# Substitutions in a minibinder against an Xcc1710-like domain

The starting design is a helical minibinder of 93 residues, modelled against an Xcc1710-like domain-containing protein from Pseudomonadota. All structures and binding effects here are computed, and none is measured.

Target sequence: MKLTLETSAANLISAWEPDAIRVGKNWLRGHLILSSQHIIRDWAVTAPEALQAHDLKPAIDLGPKIILLGTGNRMVLPDINLMTELASQGIGLEIMDTPAACRTYNVLIHEYRDVVAALFIG

Starting design: SIDKEFLKELKEKVEKEAKKAKKSDDEQAIKDVVKTVIDYAIELYDYVKKIGKYEDILEELEYIIKQLIMFSHKRLSDLVKIYRLLDIIDRLL

Computed backbone of the complex, before any changes:
């Protein structure tokens, strides 16, 4: 059986470009959600300024204490109520551009497995 | 030009605060760290503003400072902002 669990590395992001990130040996394109244990591809969102809490449900379901929202190649603030709604669930929402989210994810994930990155890519 | 001695000294001060935040589960200790980090972030903001060509960094710093003032209530969330401050210093170095 070839079920592979990435149990060691935490899905570190080794490189980033305006339209892609590299996790392990793979360049990944399209908006995605990433944790130490999971990669969720084809995150069906369009724009960070239109993001709603239900769009973050796949990230929330991974059980994070913090979601790092990478809003693309520049920082864009979503609806003001989004942060408050996640806080009511005990989840901190941290908003930054996607390159900053990649760097922040890598710094934190070695010590804090409760970190999920939700990334707009491209 | 960039004053690297100033930035390295500021980085060391921010790293000291990050270590305090990592070691503490006490909410008041985290609030004390945040107060100190806000001062360092404002110092960095004023420095970068004087240079006059890092507008994206100024916007990022303003956001971080506002968030530290308004929404800092949890150790991990505060650590994220402290690490973002360190990342900014490293990009300037």
């Amino acid at each position: 059986m070839k079920l592979t669990l990435e149990t060691s590395a935490a899905n570190l992001i080794s490189a980033w470009e305006p339209d892609a990130i590299r996790v392990g040996k793979n360049w990944l394109r399209g908006h995605l959600i990433l944790s130490s244990q999971h990669i969720i591809r084809d995150w069906a969102v369009t724009a960070p300024e239109a993001l709603q809490a239900h769009d973050l449900k796949p990230a929330i379901d991974l059980g994070p204490k913090i979601i790092l929202l990478g809003t693309g190649n520049r920082m864009v603030l979503p609806d003001i109520n989004l942060m408050t709604e996640l806080a009511s669930q005990g989840i901190g929402l941290e908003i930054m551009d996607t390159p900053a989210a990649c760097r922040t994810y890598n710094v934190l994930i070695h010590e804090y497995r409760d970190v999920v990155a939700a990334l707009f890519i491209g | 030009s960039i004053d690297k001695e100033f930035l390295k000294e500021l980085k060391e001060k921010v790293e000291k605060e990050a270590k305090k935040a990592k070691k503490s589960d006490d909410e008041q200790a985290i609030k004390d760290v945040v107060k100190t980090v806000i001062d360092y972030a404002i110092e960095l903001y004023d420095y970068v503003k004087k240079i006059g060509k890092y507008e994206d960094i100024l916007e990022e710093l303003e956001y971080i400072i506002k968030q530290l003032i308004m929404f800092s209530h949890k150790r991990l969330s505060d650590l994220v902002k402290i690490y973002r401050l360190l990342d900014i210093i490293d990009r300037l170095l």

The binder leans mainly on its fourth helix, laying Leu76, Leu79, Val80 and Tyr83 against the target's Ile66, Leu68, Val107, Leu108 and Tyr112. Along that helix, Ser77 and Lys81 engage target Glu94, Arg84 hydrogen-bonds to the backbone of target Ile95, and Asp87 pairs with target Arg103. From other helices, binder Tyr63 covers target Met75 and Leu77, and binder Lys22 reaches target Glu111. Each step modifies the baseline, the best design so far.

## Step 1: Tyr63Thr and Leu79Tyr

In silico, threonine in place of Tyr63 with tyrosine in place of Leu79 should lower affinity sharply. The short threonine still touches target Met75 but loses Leu77. Tyr79 trades target Tyr112 for Leu108, which binder Tyr83 no longer touches. Either disturbance of the nonpolar packing could be responsible.

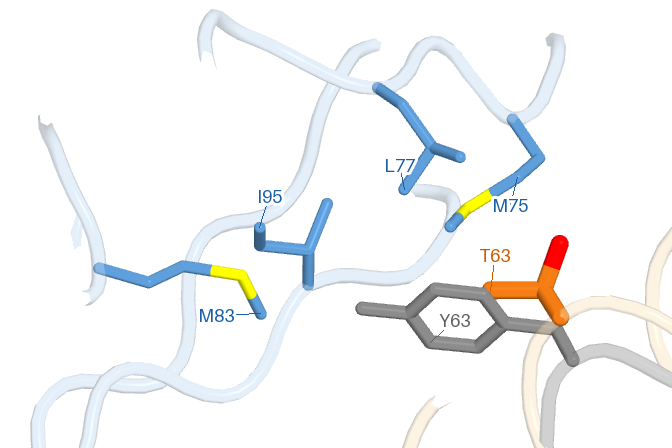
Tyr63Thr near target Met75 and Leu77, with the old side chain gray, the new one orange and target residues blue. These views use one predicted model apiece and draw its polar contacts as dashes; the text counts only contacts that most of the models share.

## Step 2: Glu60Met and Tyr63Leu

In our computational screen, methionine in place of Glu60 with leucine in place of Tyr63 is predicted to weaken binding greatly. No reliable binding arrangement emerges. Since Glu60 has no stable target contact, suspicion falls on removing the broad ring from target Met75 and Leu77.

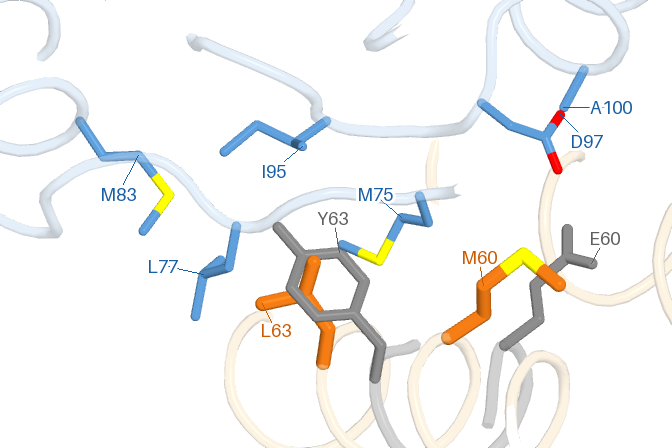
Tyr63Leu and Glu60Met near target Met75, Leu77 and Met83.

## Step 3: Leu76Phe and Arg84Lys

With phenylalanine in place of Leu76 and lysine in place of Arg84, the binder is expected to bind much more weakly than the baseline. Its placement becomes uncertain. Phenylalanine may crowd leucine's spot by target Ile66 and Tyr112, while lysine may not reproduce arginine's hydrogen bond to the Ile95 backbone.

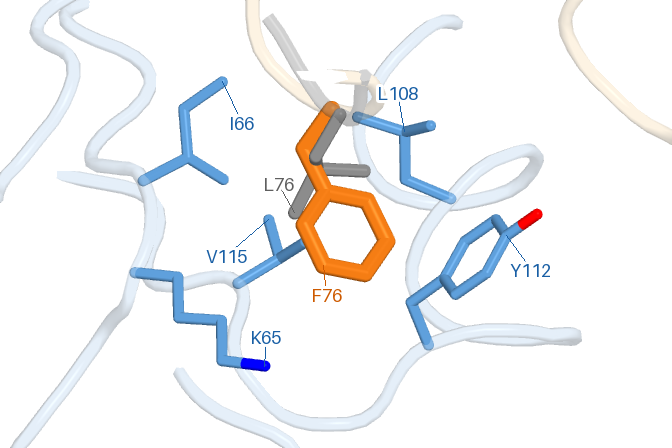
Leu76Phe near target Ile66, Leu108 and Tyr112.

## Step 4: Lys22Leu and Asp87Gly

Leucine in place of Lys22 with glycine in place of Asp87 should reduce computed affinity steeply. The model cannot dock this variant convincingly. Neither new residue can keep the old salt bridge, to target Glu111 and Arg103 respectively, and glycine may also loosen the fourth helix.

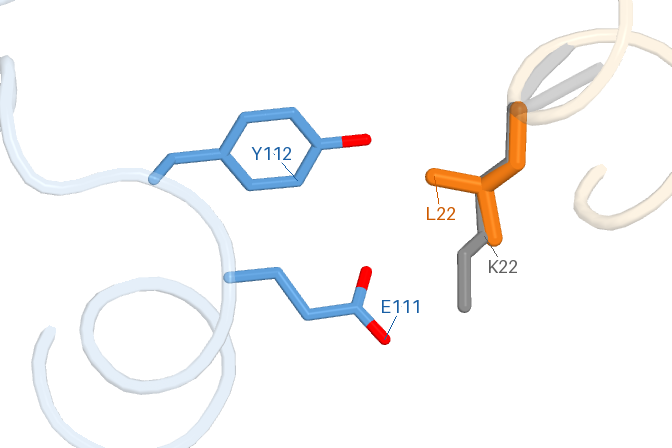
Lys22Leu near target Glu111 and Tyr112, with the variant overlaid on the baseline's pose.

## Step 5: Asp56Asn and Leu86Ile

Asparagine in place of Asp56 with isoleucine in place of Leu86 is predicted to strengthen binding. Neither position, on the third and fourth helices respectively, holds a lasting target contact before or after, so contacts do not explain the gain. Both substitutions enter the baseline.

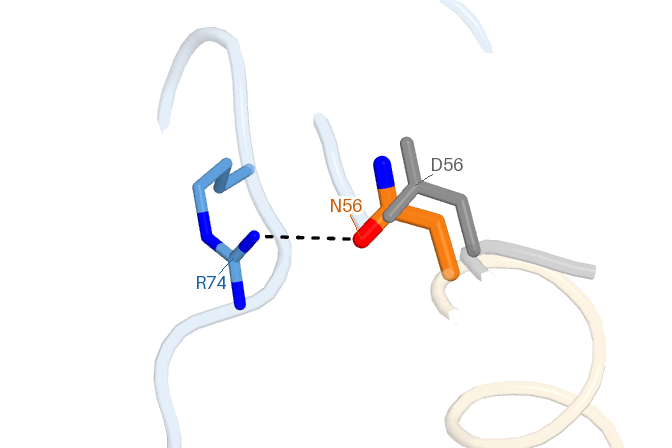
Asp56Asn with target Arg74.

## Step 6: Tyr63Leu and Tyr83Met

Given leucine in place of Tyr63 and methionine in place of Tyr83, the binder is modelled as binding far more weakly. Yet Leu63 still meets target Met75 and Leu77, Met83 still meets Val107 and Leu108, and binder Val80 gains Leu108. The aromatic rings may cover these patches more fully, though the contacts alone do not show why.

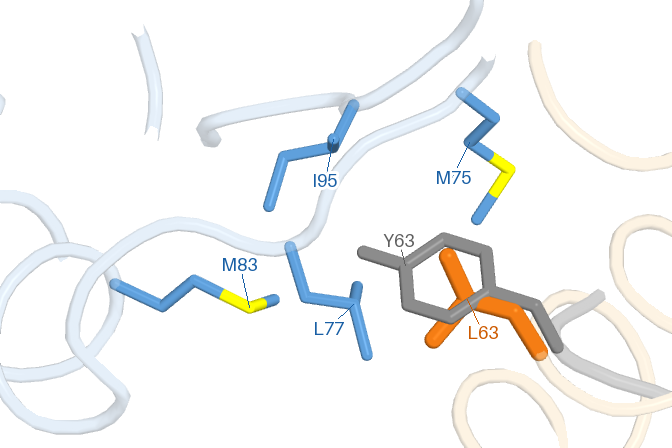
Tyr63Leu near target Met75 and Leu77.

## Step 7: Leu76Gln and Asp87Gln

In silico, glutamine in place of both Leu76 and Asp87 should lower affinity substantially. The complex has no dependable geometry. One substitution brings a polar amide to the hydrophobic contact with target Ile66 and Tyr112, and the other removes the charge that pairs with Arg103.

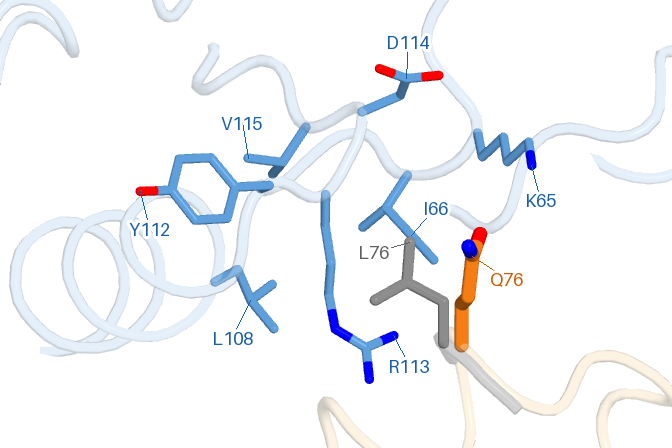
Leu76Gln near target Ile66, Leu108 and Tyr112.

## Step 8: Arg91Lys

Lysine in place of Arg91, alone, is predicted to weaken binding greatly. Like the arginine, this lysine near the binder's C-terminus sits close to the positive target Arg103, and it adds a salt bridge to target Asp97. The contacts leave the loss unexplained, a reminder that an extra ion pair need not improve a design.

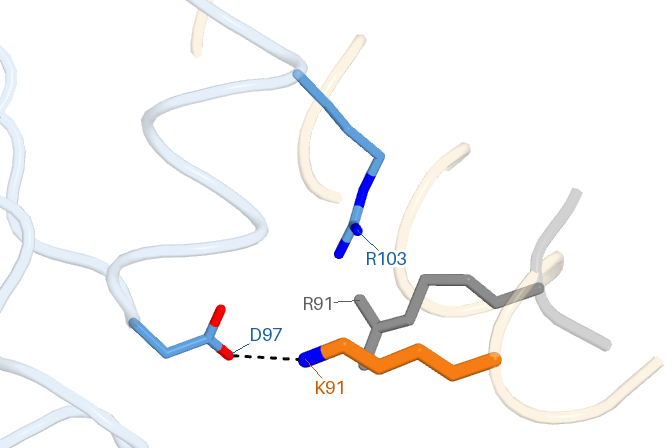
Arg91Lys with target Asp97 and Arg103.

## Step 9: Asn56Gln and Tyr83Ile

With glutamine in place of Asn56 and isoleucine in place of Tyr83, the binder is expected to bind much less tightly. No trustworthy pose results. Asn56 has no regular target partner, so the likelier cause is that a short, branched side chain cannot span target Val107 and Leu108 as tyrosine does.

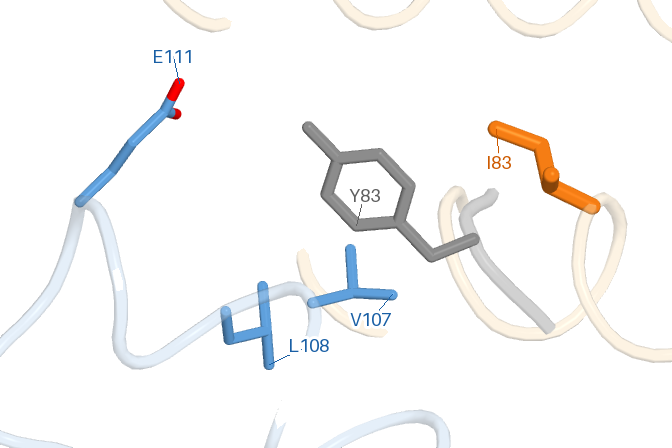
Tyr83Ile near target Val107 and Leu108, with the variant overlaid on the baseline's pose.

## Step 10: Glu59Tyr and Val80Lys

Tyrosine in place of Glu59 with lysine in place of Val80 should cut computed affinity heavily. The binder's position is left unresolved. Tyrosine gives up the salt bridge that Glu59 makes with target Arg74 in this baseline. Lysine puts a long, charged chain where valine fits against target Leu68 and Glu94, and may be hard to bury despite the neighboring acid.

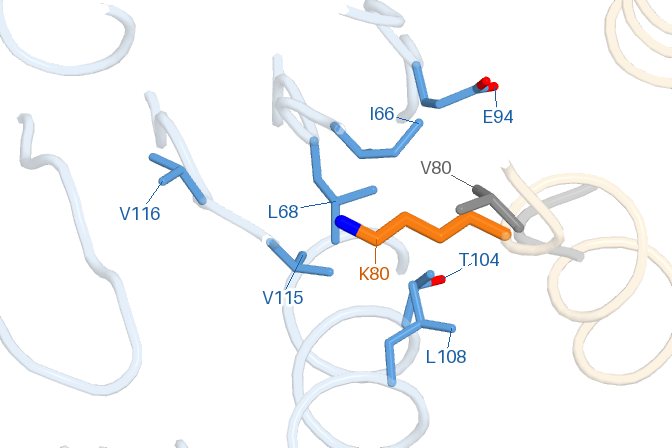
Val80Lys near target Leu68, Glu94 and Leu108, with the variant overlaid on the baseline's pose.

## Step 11: Ile69Lys

In our computational screen, lysine in place of Ile69 is predicted to strengthen binding. Neither side chain makes a persistent target contact from this third-helix position, so the benefit is presumably indirect. Lys69 joins the baseline.

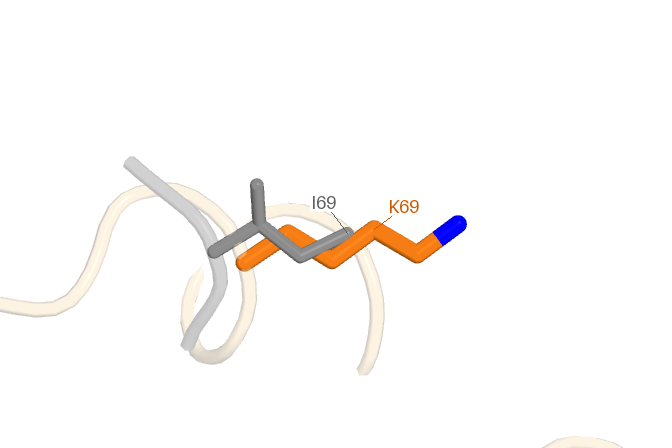
Ile69Lys, with no target residue near enough to be drawn.

## Step 12: Glu59Ala and Arg91Leu

Carrying alanine in place of Glu59 and leucine in place of Arg91, the binder is expected to bind more strongly than the baseline. Position 59 only grazes target Met75 before and after. Leu91 rests against target Arg103, plausibly replacing charge repulsion with nonpolar contact. Binder Glu60 also gains target Met75, although binder Arg84 now lies near the like-charged Arg103. Both substitutions are kept, with their separate shares unknown.

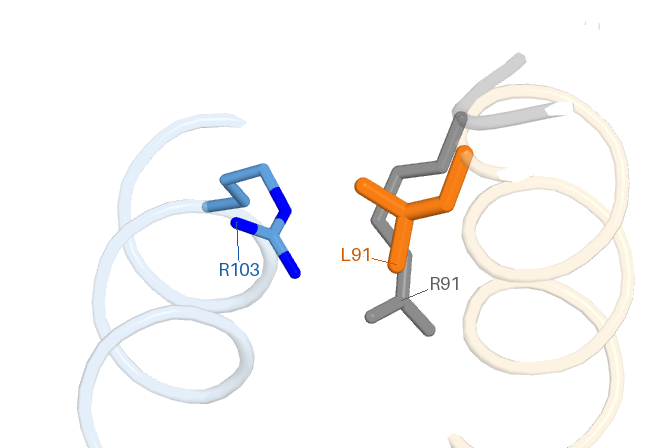
Arg91Leu with target Arg103.

## Step 13: Arg84Val and Asp87Gly

In silico, valine in place of Arg84 with glycine in place of Asp87 should lower affinity sharply. Valine keeps target Met96, adds Thr104 and removes a positive charge near Arg103, but glycine forfeits the Arg103 salt bridge. Binder Val80 shifts from target Leu68 to Leu108, and binder Glu60 loses Met75. The missing ion pair and altered seating may outweigh any electrostatic relief.

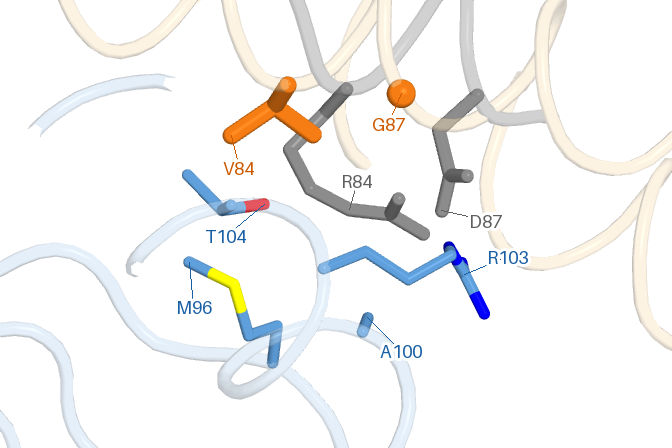
Arg84Val and Asp87Gly near target Met96, Arg103 and Thr104.

## Step 14: Leu76Ala and Lys81Arg

Alanine in place of Leu76 with arginine in place of Lys81 is predicted to weaken binding greatly. Ala76 still touches target Ile66 and Tyr112, Arg81 preserves the Glu94 salt bridge, and binder Val80 picks up Leu108. A methyl group probably fills leucine's space poorly, but the arginine could also contribute.

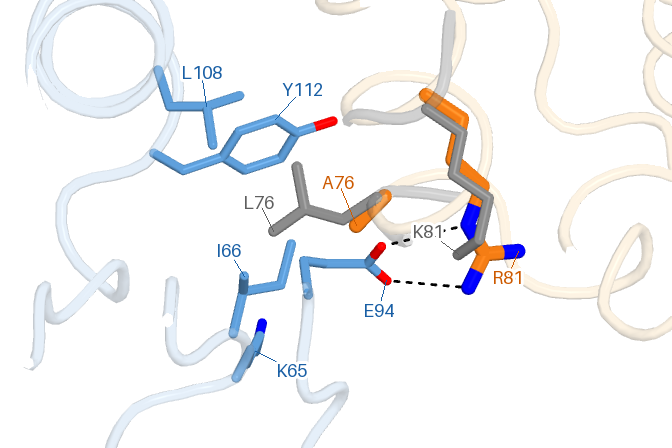
Leu76Ala and Lys81Arg near target Ile66, Glu94 and Tyr112.

## Step 15: Lys81Pro and Asp87Glu

With proline in place of Lys81 and glutamate in place of Asp87, the binder is modelled as binding far more weakly. Glu87 retains the bridge to target Arg103 and adds hydrogen bonds to Thr104. Proline, however, abandons target Glu94 and probably distorts the helix. Binder Ser77 loses its Glu94 hydrogen bond too, and binder Tyr63 slips off Leu77.

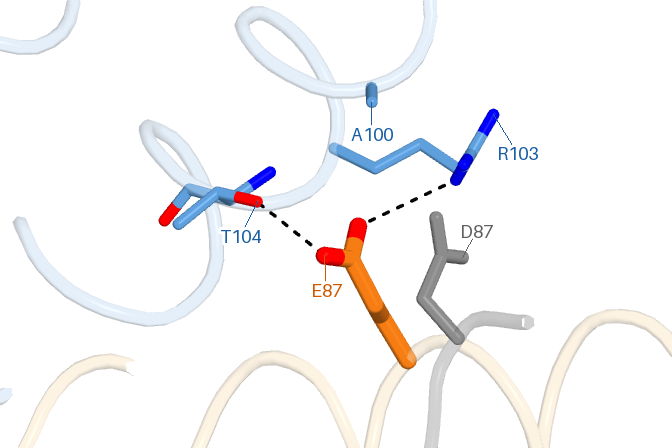
Asp87Glu near target Arg103 and Thr104.

## Step 16: Lys81Ala

Alanine in place of Lys81 should lower computed affinity steeply. The salt bridge to target Glu94 disappears, and a new contact between binder Leu76 and target Leu108 does not compensate. Because alanine suits a helix and is the only substitution, the lost ion pair is the likely cause.

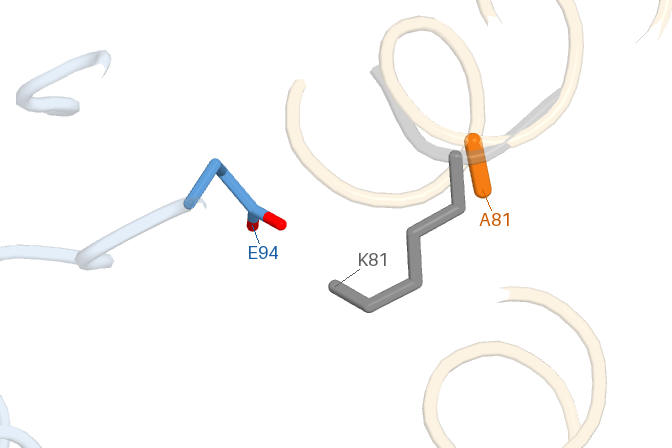
Lys81Ala with target Glu94.

## The final design

The best design comes from step 12 and carries Asn56, Ala59, Lys69, Ile86 and Leu91. It is predicted to bind far better than the start, with a confidently modelled interface.

Final design: SIDKEFLKELKEKVEKEAKKAKKSDDEQAIKDVVKTVIDYAIELYDYVKKIGKYENILAELEYIIKQLKMFSHKRLSDLVKIYRLIDIIDLLL

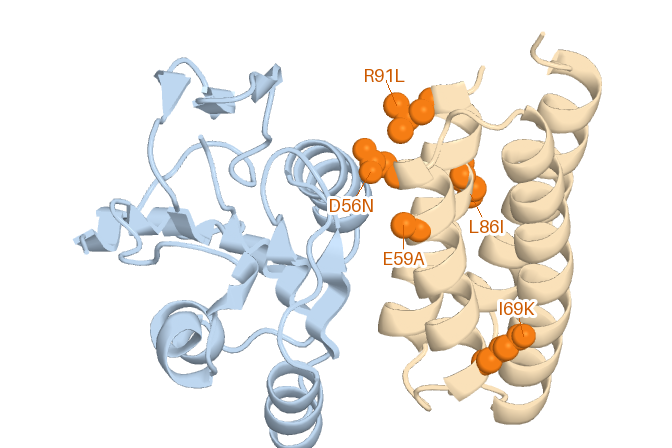
The final complex, with the target pale blue, the binder pale orange and side chains that differ from the start as orange spheres.

## What this target wants

The predictions favor keeping the fourth helix's nonpolar face: a medium aliphatic residue at binder position 76 for target Ile66 and Tyr112, a compact one at 80 for Leu68, and an aromatic ring at 83 for Val107 and Leu108. Binder Tyr63 extends that cover to target Met75 and Leu77. These preferences are inferred from paired substitutions.

Around this face, the predictions favor complementary charges. Binder Lys81 opposite target Glu94 has the clearest support, with Ser77 hydrogen-bonding alongside. The best design also keeps Asp87 opposite target Arg103, Lys22 opposite Glu111 and Arg84 against Met96. At binder position 91, nonpolar leucine appears to suit target Arg103 better than another positive charge.

The predictions argue against shrinking the aromatic residues, resizing Leu76, introducing polar groups at 76 or 80, removing the salt bridges at 22, 81 and 87, and placing glycine or proline in the fourth helix. They also favor exploring positions outside the direct interface, such as 69, where computed binding improves without a target contact.